Learning from substitutions in a minibinder against a Shewanella DUF2057 protein

The target is a DUF2057 domain-containing protein from Shewanella.

Target sequence: MYRGILLAIGLVASGVSLADDFQVSSQITLQDELLGTPTLLVNQAQAEYVMLGEQYRFSVNVTQHNEAQVLVDFSLSGKGYDTQSQVLIDLDKAVVLDFDDQQFRFLINKVSG

Starting binder sequence: EERIRFNLVEFTEEEAERGRAEFRRYLASGEARLILFNWTEDRRRGRRRGAAVLVAEAEAEAQ

Every structure here is a computed model of binder and target together, and every binding outcome is a prediction drawn from those models.

Round 1. What happens when I35A and E41I are made in the binder's second strand?

Result: The variant is expected to be a much stronger binder and becomes the incumbent. Both positions keep their backbone hydrogen bonds, 35 with target L88 and 41 with target D82. Alanine gives up side-chain contact with L88, while isoleucine removes a negative charge beside D82. Relief of that repulsion is a plausible cause, though neither substitution is tested alone.

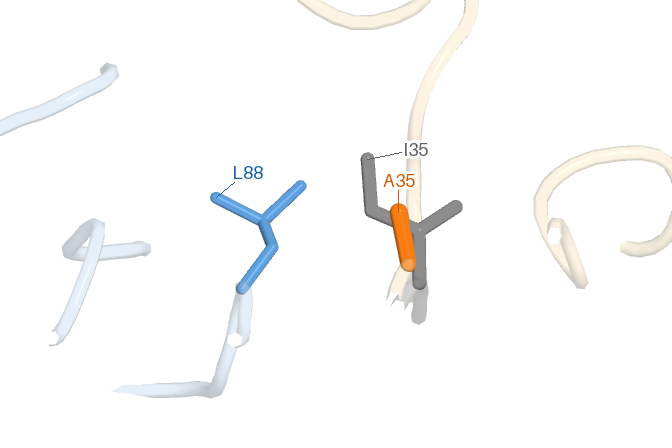
I35A near target L88, with the old side chain in gray, the new one in orange and target residues in blue. In every panel, a dashed line is a polar contact in that particular model; the description keeps to bonds found in a majority of the models.

Round 2. How does the incumbent respond to I4V, in the first strand, together with A35I?

Result: The predicted effect is strongly negative, so the incumbent stays. Valine keeps the backbone bonds to target V96 and D98 but, one carbon shorter, no longer rests against V95 and L97. Isoleucine at 35 regains contact with target L88, which does not rescue the pair.

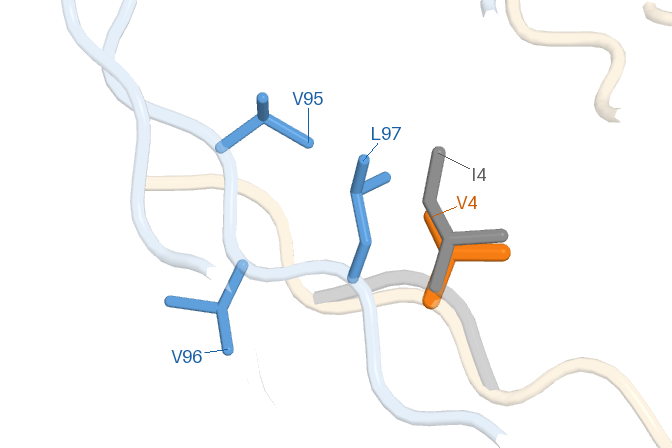
I4V beside target V95, V96 and L97.

Round 3. What do the neighboring substitutions I41K and D42F do?

Result: By the model, this variant is far less likely to bind, and it is dropped. It has no reliable placement on the target, so its contacts cannot be read. In the incumbent, I41 pairs with target D82 and D42 lies against Y81. Lysine near an aspartate and phenylalanine near a tyrosine sound complementary, but the combination does not deliver.

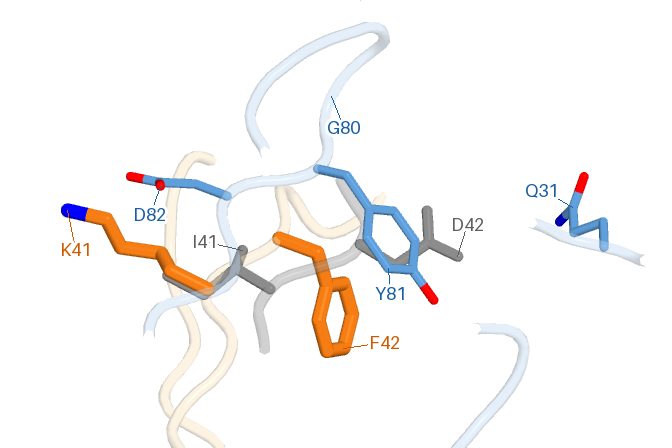
I41K and D42F with target G80, Y81 and D82.

Round 4. What about R33G and D42T, at opposite ends of the second strand?

Result: The pair is predicted to be highly deleterious and is discarded. No dependable complex emerges. R33 had bonded to target Q69 through its backbone, which glycine could also do, but glycine's flexibility may loosen the strand. Threonine, meanwhile, replaces the aspartate beside target Y81.

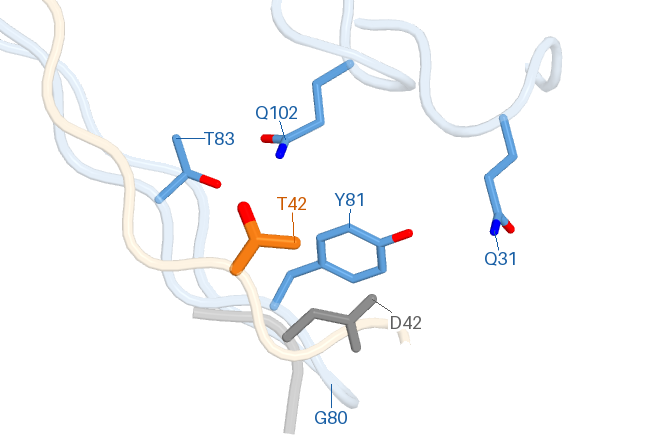
D42T near target G80, Y81 and T83.

Round 5. How does the binder fare with F23E in its helix and W39H in its second strand?

Result: A much weaker binder is expected, and the incumbent holds. The model cannot settle on a bound arrangement. F23 had covered target L71 and Q86, and a charged glutamate is probably a poor partner for that leucine. W39 had paired with target Q84 through its backbone, so histidine's part is harder to judge.

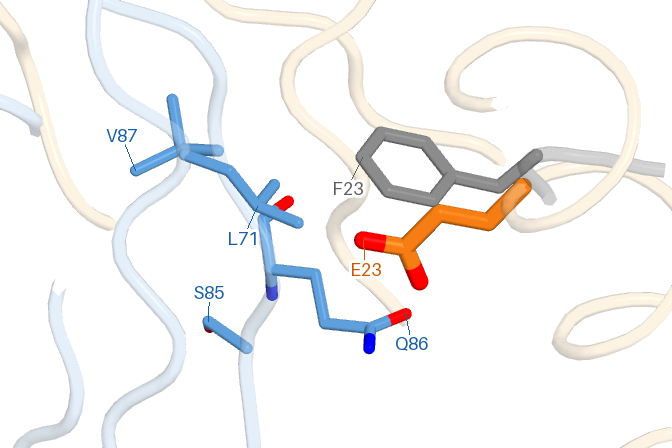
F23E, overlaid on the earlier design's pose, near target L71, Q86 and V87.

Round 6. And if F23E is combined with R3K in the first strand?

Result: The predicted effect is again very negative, and the variant is set aside. Its position on the target is uncertain. R3 had touched target V96 and formed a salt bridge with D98. Since lysine preserves the charge, suspicion falls on F23E, common to this round and the previous one.

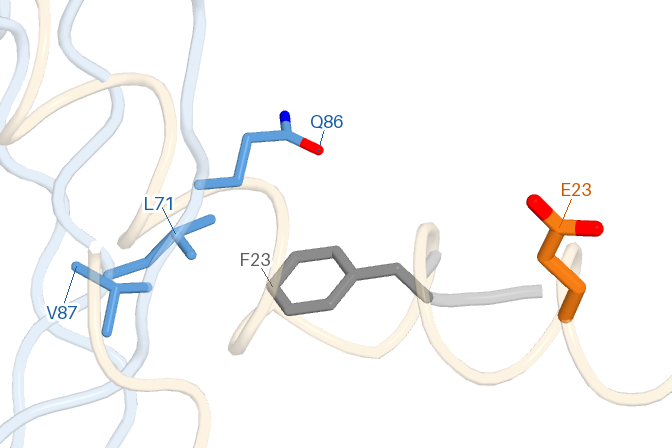
F23E, overlaid on the earlier design's pose, with target L71, Q86 and V87.

Round 7. What follows from G19A in the helix and W39Y in the second strand?

Result: This variant is more likely to bind, by the model, and both substitutions are carried forward. Position 19 has no consistent contact with the target in either form, and tyrosine keeps the backbone pairing with target Q84. The contacts do not explain the gain. Alanine favors helices more than glycine does, so a steadier binder fold is one possibility.

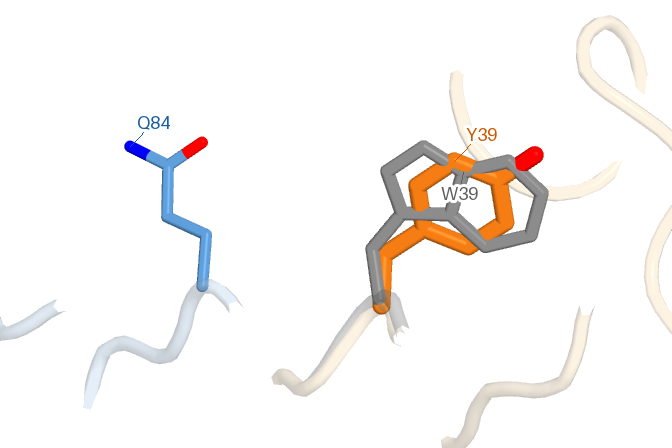
W39Y next to target Q84.

Round 8. What is the effect of L8M, in the loop after the first strand, with L27K in the helix?

Result: The combination is predicted to be severely deleterious and is not kept. It yields no trustworthy docked structure. L8 had nestled against target F99 and D100, and L27 against L71. Methionine remains hydrophobic, whereas lysine brings a charge to a greasy contact, making L27K the likelier culprit.

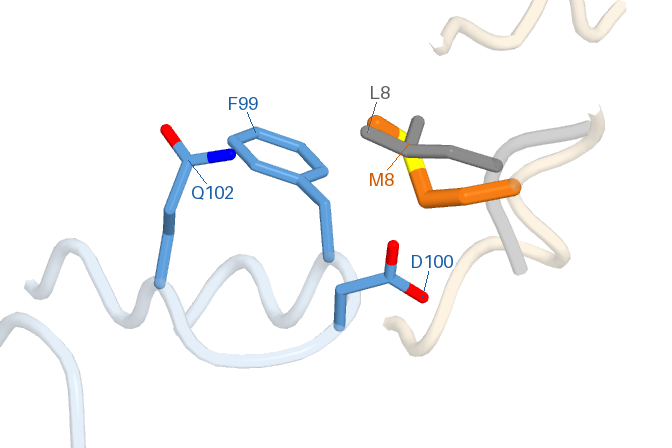
L8M near target F99, D100 and Q102.

Round 9. How do E1K and I4G, at the binder's N-terminal end, affect the prediction?

Result: The variant is expected to be a far weaker binder, leaving the incumbent in place. E1 had formed a salt bridge with target R105, and lysine now sets like charges side by side. Glycine at 4 retains the backbone bonds but has no side chain to cover target V95 and L97. New hydrogen bonds elsewhere, to target H65, Q69 and S85, evidently do not compensate.

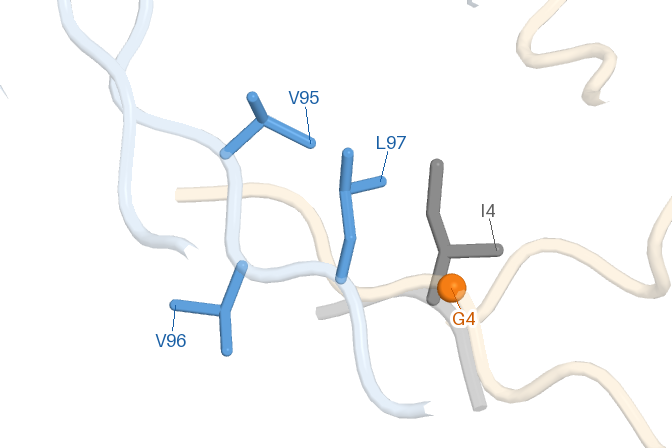
I4G with target V95, V96 and L97.

Round 10. What comes of F6M in the first strand and Y39K in the second?

Result: Binding becomes much less likely in the model, so neither is adopted. The binder finds no convincing position. F6 had paired with target D98 and set its ring against F99, while Y39 paired with Q84. Each substitution trades a rigid aromatic ring for a flexible chain, and either could be responsible.

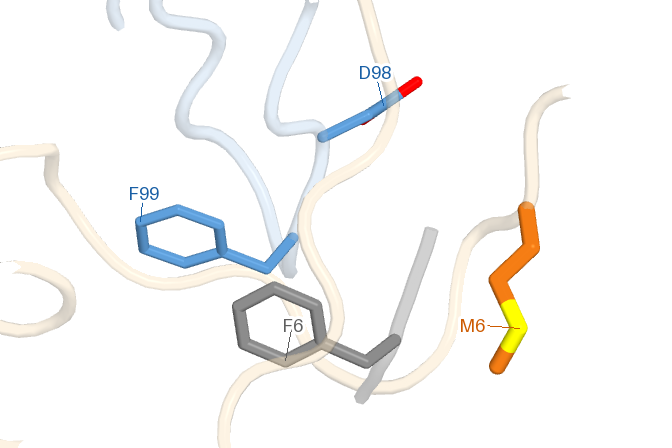
F6M, overlaid on the earlier design's pose, beside target D98 and F99.

Round 11. How does the design do with L8H and A35S?

Result: The predicted effect is heavily negative, and the incumbent remains. Histidine still touches target F99 and D100, but the backbone bond to D100 goes. Serine only grazes target V87 and L88, and the backbone pairing with L88 is lost. Further along, binder F37 loses its bond to target S85, and binder N38 and T40 lose theirs to T83, suggesting a loosened second strand.

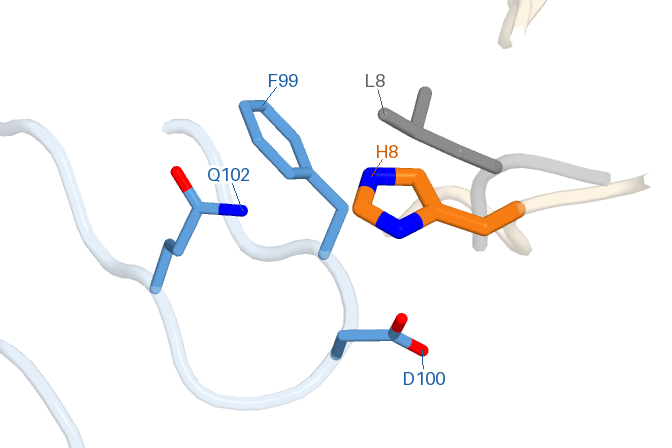
L8H near target F99, D100 and Q102, with the old binder overlaid on the new pose.

Round 12. What if the phenylalanine substitutions F6E and F37T are made together?

Result: A much weaker binder is predicted, and the pair is rejected. No clear binding geometry is found. Glutamate would replace the ring against target F99 with a negative charge close to D98, probably a poor fit. F37 had made backbone bonds with target S85 and Q86, so the cost of losing its ring is less clear.

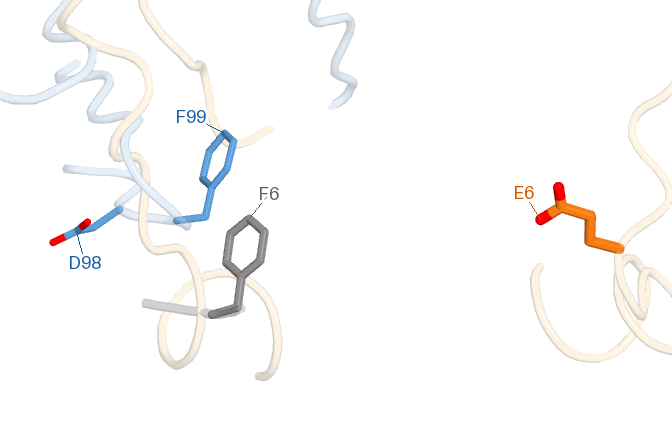
F6E, overlaid on the earlier design's pose, with target D98 and F99.

Round 13. What do R33L and D42Y bring to the second strand?

Result: They are predicted to be strongly deleterious together and are left behind. The modeled complex is too uncertain to inspect. In the incumbent, R33 merely brushes target Q69 and L88, while D42 sits against Y81. Phenylalanine, threonine and tyrosine at 42 have each accompanied a large drop, hinting that aspartate matters, although each came with another substitution.

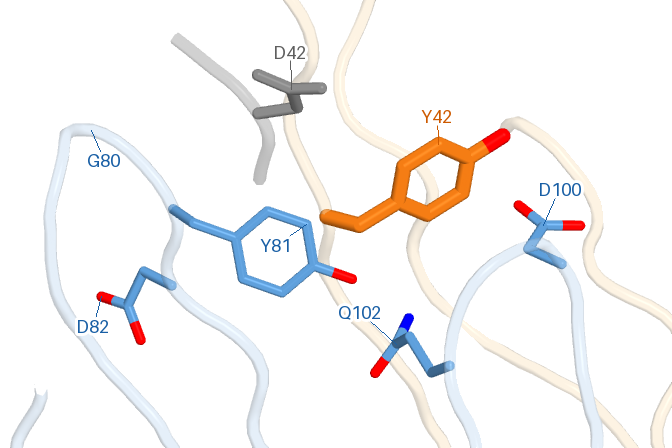
D42Y, overlaid on the earlier design's pose, near target G80, Y81 and D82.

Round 14. How does the same strand take F37H and I41V?

Result: By the model, the variant is far less likely to bind, and the incumbent continues. Its placement is unresolved. Both original residues had met the target through their backbones, 37 at S85 and Q86 and 41 at D82, so those contacts offer no explanation. Valine is a conservative replacement, which makes the more polar histidine the stronger suspect.

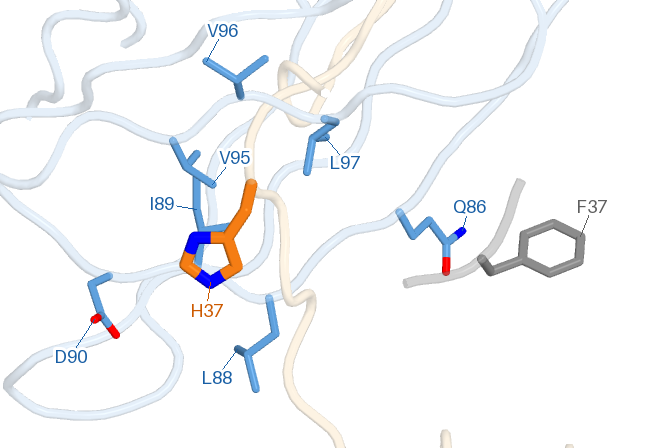
F37H, overlaid on the earlier design's pose, with target Q86, L88 and L97.

Round 15. What happens with E2F in the first strand and L27F in the helix?

Result: The predicted effect is negative, and both are dropped. F2 keeps the backbone bonds to target A94 and V96 and escapes a like-charge encounter with D90, but exchanges a salt bridge with K93 for simple contact. F27 reaches target H65 and L88 as well as L71. The lost salt bridge may outweigh the wider coverage, or the larger ring may fit less well.

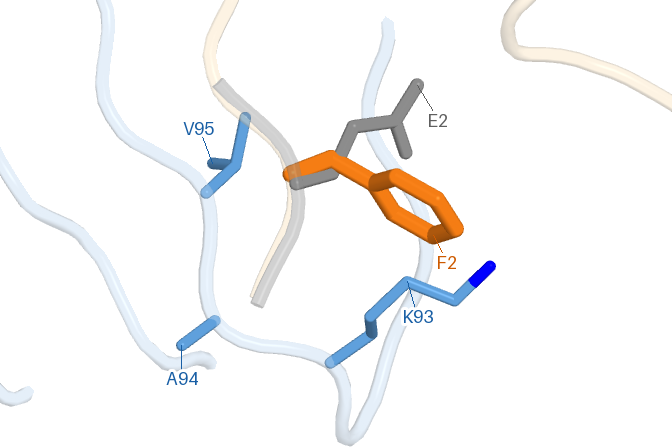
E2F beside target K93, A94 and V95.

Round 16. What is the outcome of R3E with F23L?

Result: This variant is expected to be a weaker binder and does not displace the incumbent. Glutamate still touches target V96, but the salt bridge with D98 becomes a pairing of like charges. Leucine at 23 keeps contact with target Q86 and loses L71. Both changes plausibly contribute.

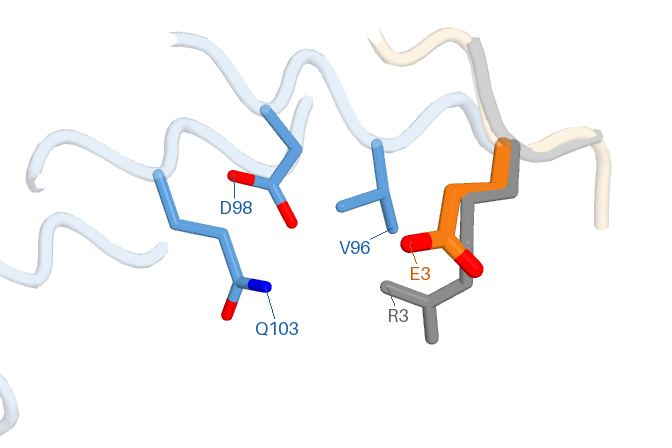
R3E near target V96, D98 and Q103.

Round 17. How does L8M fare alongside A35E?

Result: The pair is predicted to be very deleterious, so the incumbent is unchanged. No credible bound structure results. L8 had lain against target F99 and D100, and A35 had paired with L88. Glutamate would put a charge near that leucine and, like serine in round 11, may disturb the strand pairing.

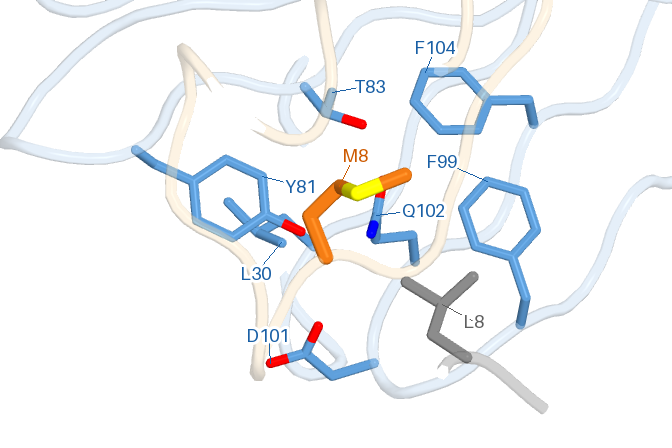
L8M, overlaid on the earlier design's pose, near target Y81, F99 and Q102.

Round 18. And what about L8M with L34F, in the second strand?

Result: The predicted effect is positive, and this variant becomes the incumbent. Methionine maintains contact with target F99 and D100, though without the backbone bond to D100. L34 had scarcely reached target L88, whereas F34 settles against V87. Binder F6 also takes over contact with target L97 from binder I4. The added hydrophobic contact may help, but the credit cannot be divided. Methionine's acceptability here points toward L27K and A35E as the trouble in rounds 8 and 17.

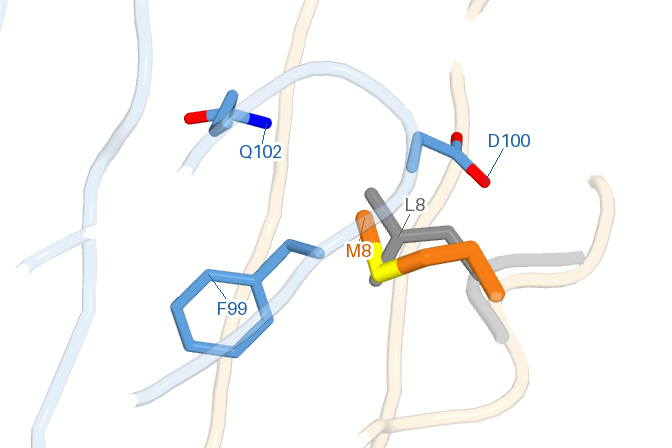
L8M with target F99, D100 and Q102.

Round 19. What do R33S and F37L do to the second strand?

Result: The variant is expected to be a much weaker binder and is not retained. Serine preserves the backbone bond to target Q69. Leucine keeps the pairing with target Q86 but loses the backbone bond to S85. That small change hardly explains so large a drop, though threonine and histidine at 37 also accompanied steep declines, suggesting that the phenylalanine helps shape the strand.

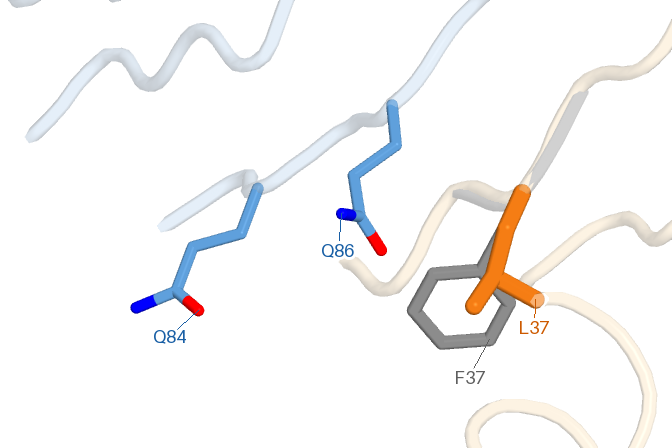
F37L beside target Q84 and Q86.

The best design overall comes from round 18. It carries L8M, G19A, L34F, I35A, W39Y and E41I, has a confidently modeled interface, and is predicted to be a much stronger binder than the starting design.

Final binder sequence: EERIRFNMVEFTEEEAERARAEFRRYLASGEARFALFNYTIDRRRGRRRGAAVLVAEAEAEAQ

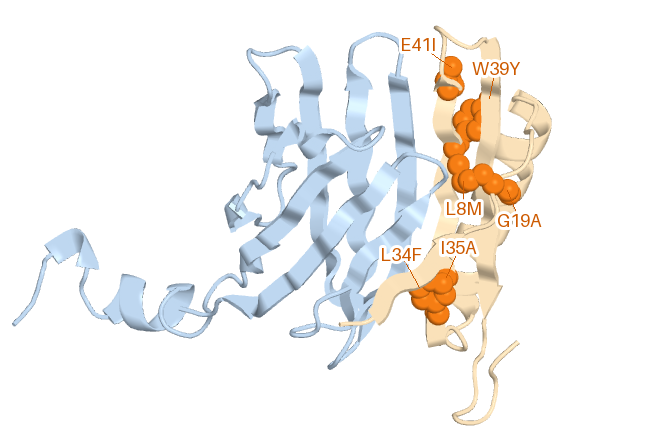
The whole final complex, with the target in pale blue, the binder in pale orange and side chains that differ from the start as orange spheres.

What does this target want from a binder? The predictions favor backbone pairing along two target strands: binder positions 2, 4 and 6 with target V96 and D98, and binder positions 35, 37, 39 and 41 with target L88, Q86, Q84 and D82. Along the latter stretch, they favor alanine at 35, aromatic rings at 37 and 39, uncharged isoleucine at 41, and aspartate at 42 beside target Y81. Binder N38 and T40 add hydrogen bonds to target S85, T83 and Q102.

The favored designs also cover the target's hydrophobic residues: binder I4 on V95, F6 on L97 and F99, methionine or leucine at 8 on F99, F34 and L36 on V87, and F23 and L27 on L71. Around these lie complementary charges, with binder E1 meeting target R105, and binder R3, R45 and R49 meeting target D98, D101 and D100.

Because substitutions came in pairs, each preference is an inference. With that caution, the predictions argue against shrinking binder position 4, putting charges at 6, 23, 27 or 35, replacing F37 or D42, and placing like charges beside target D82, D98 or R105.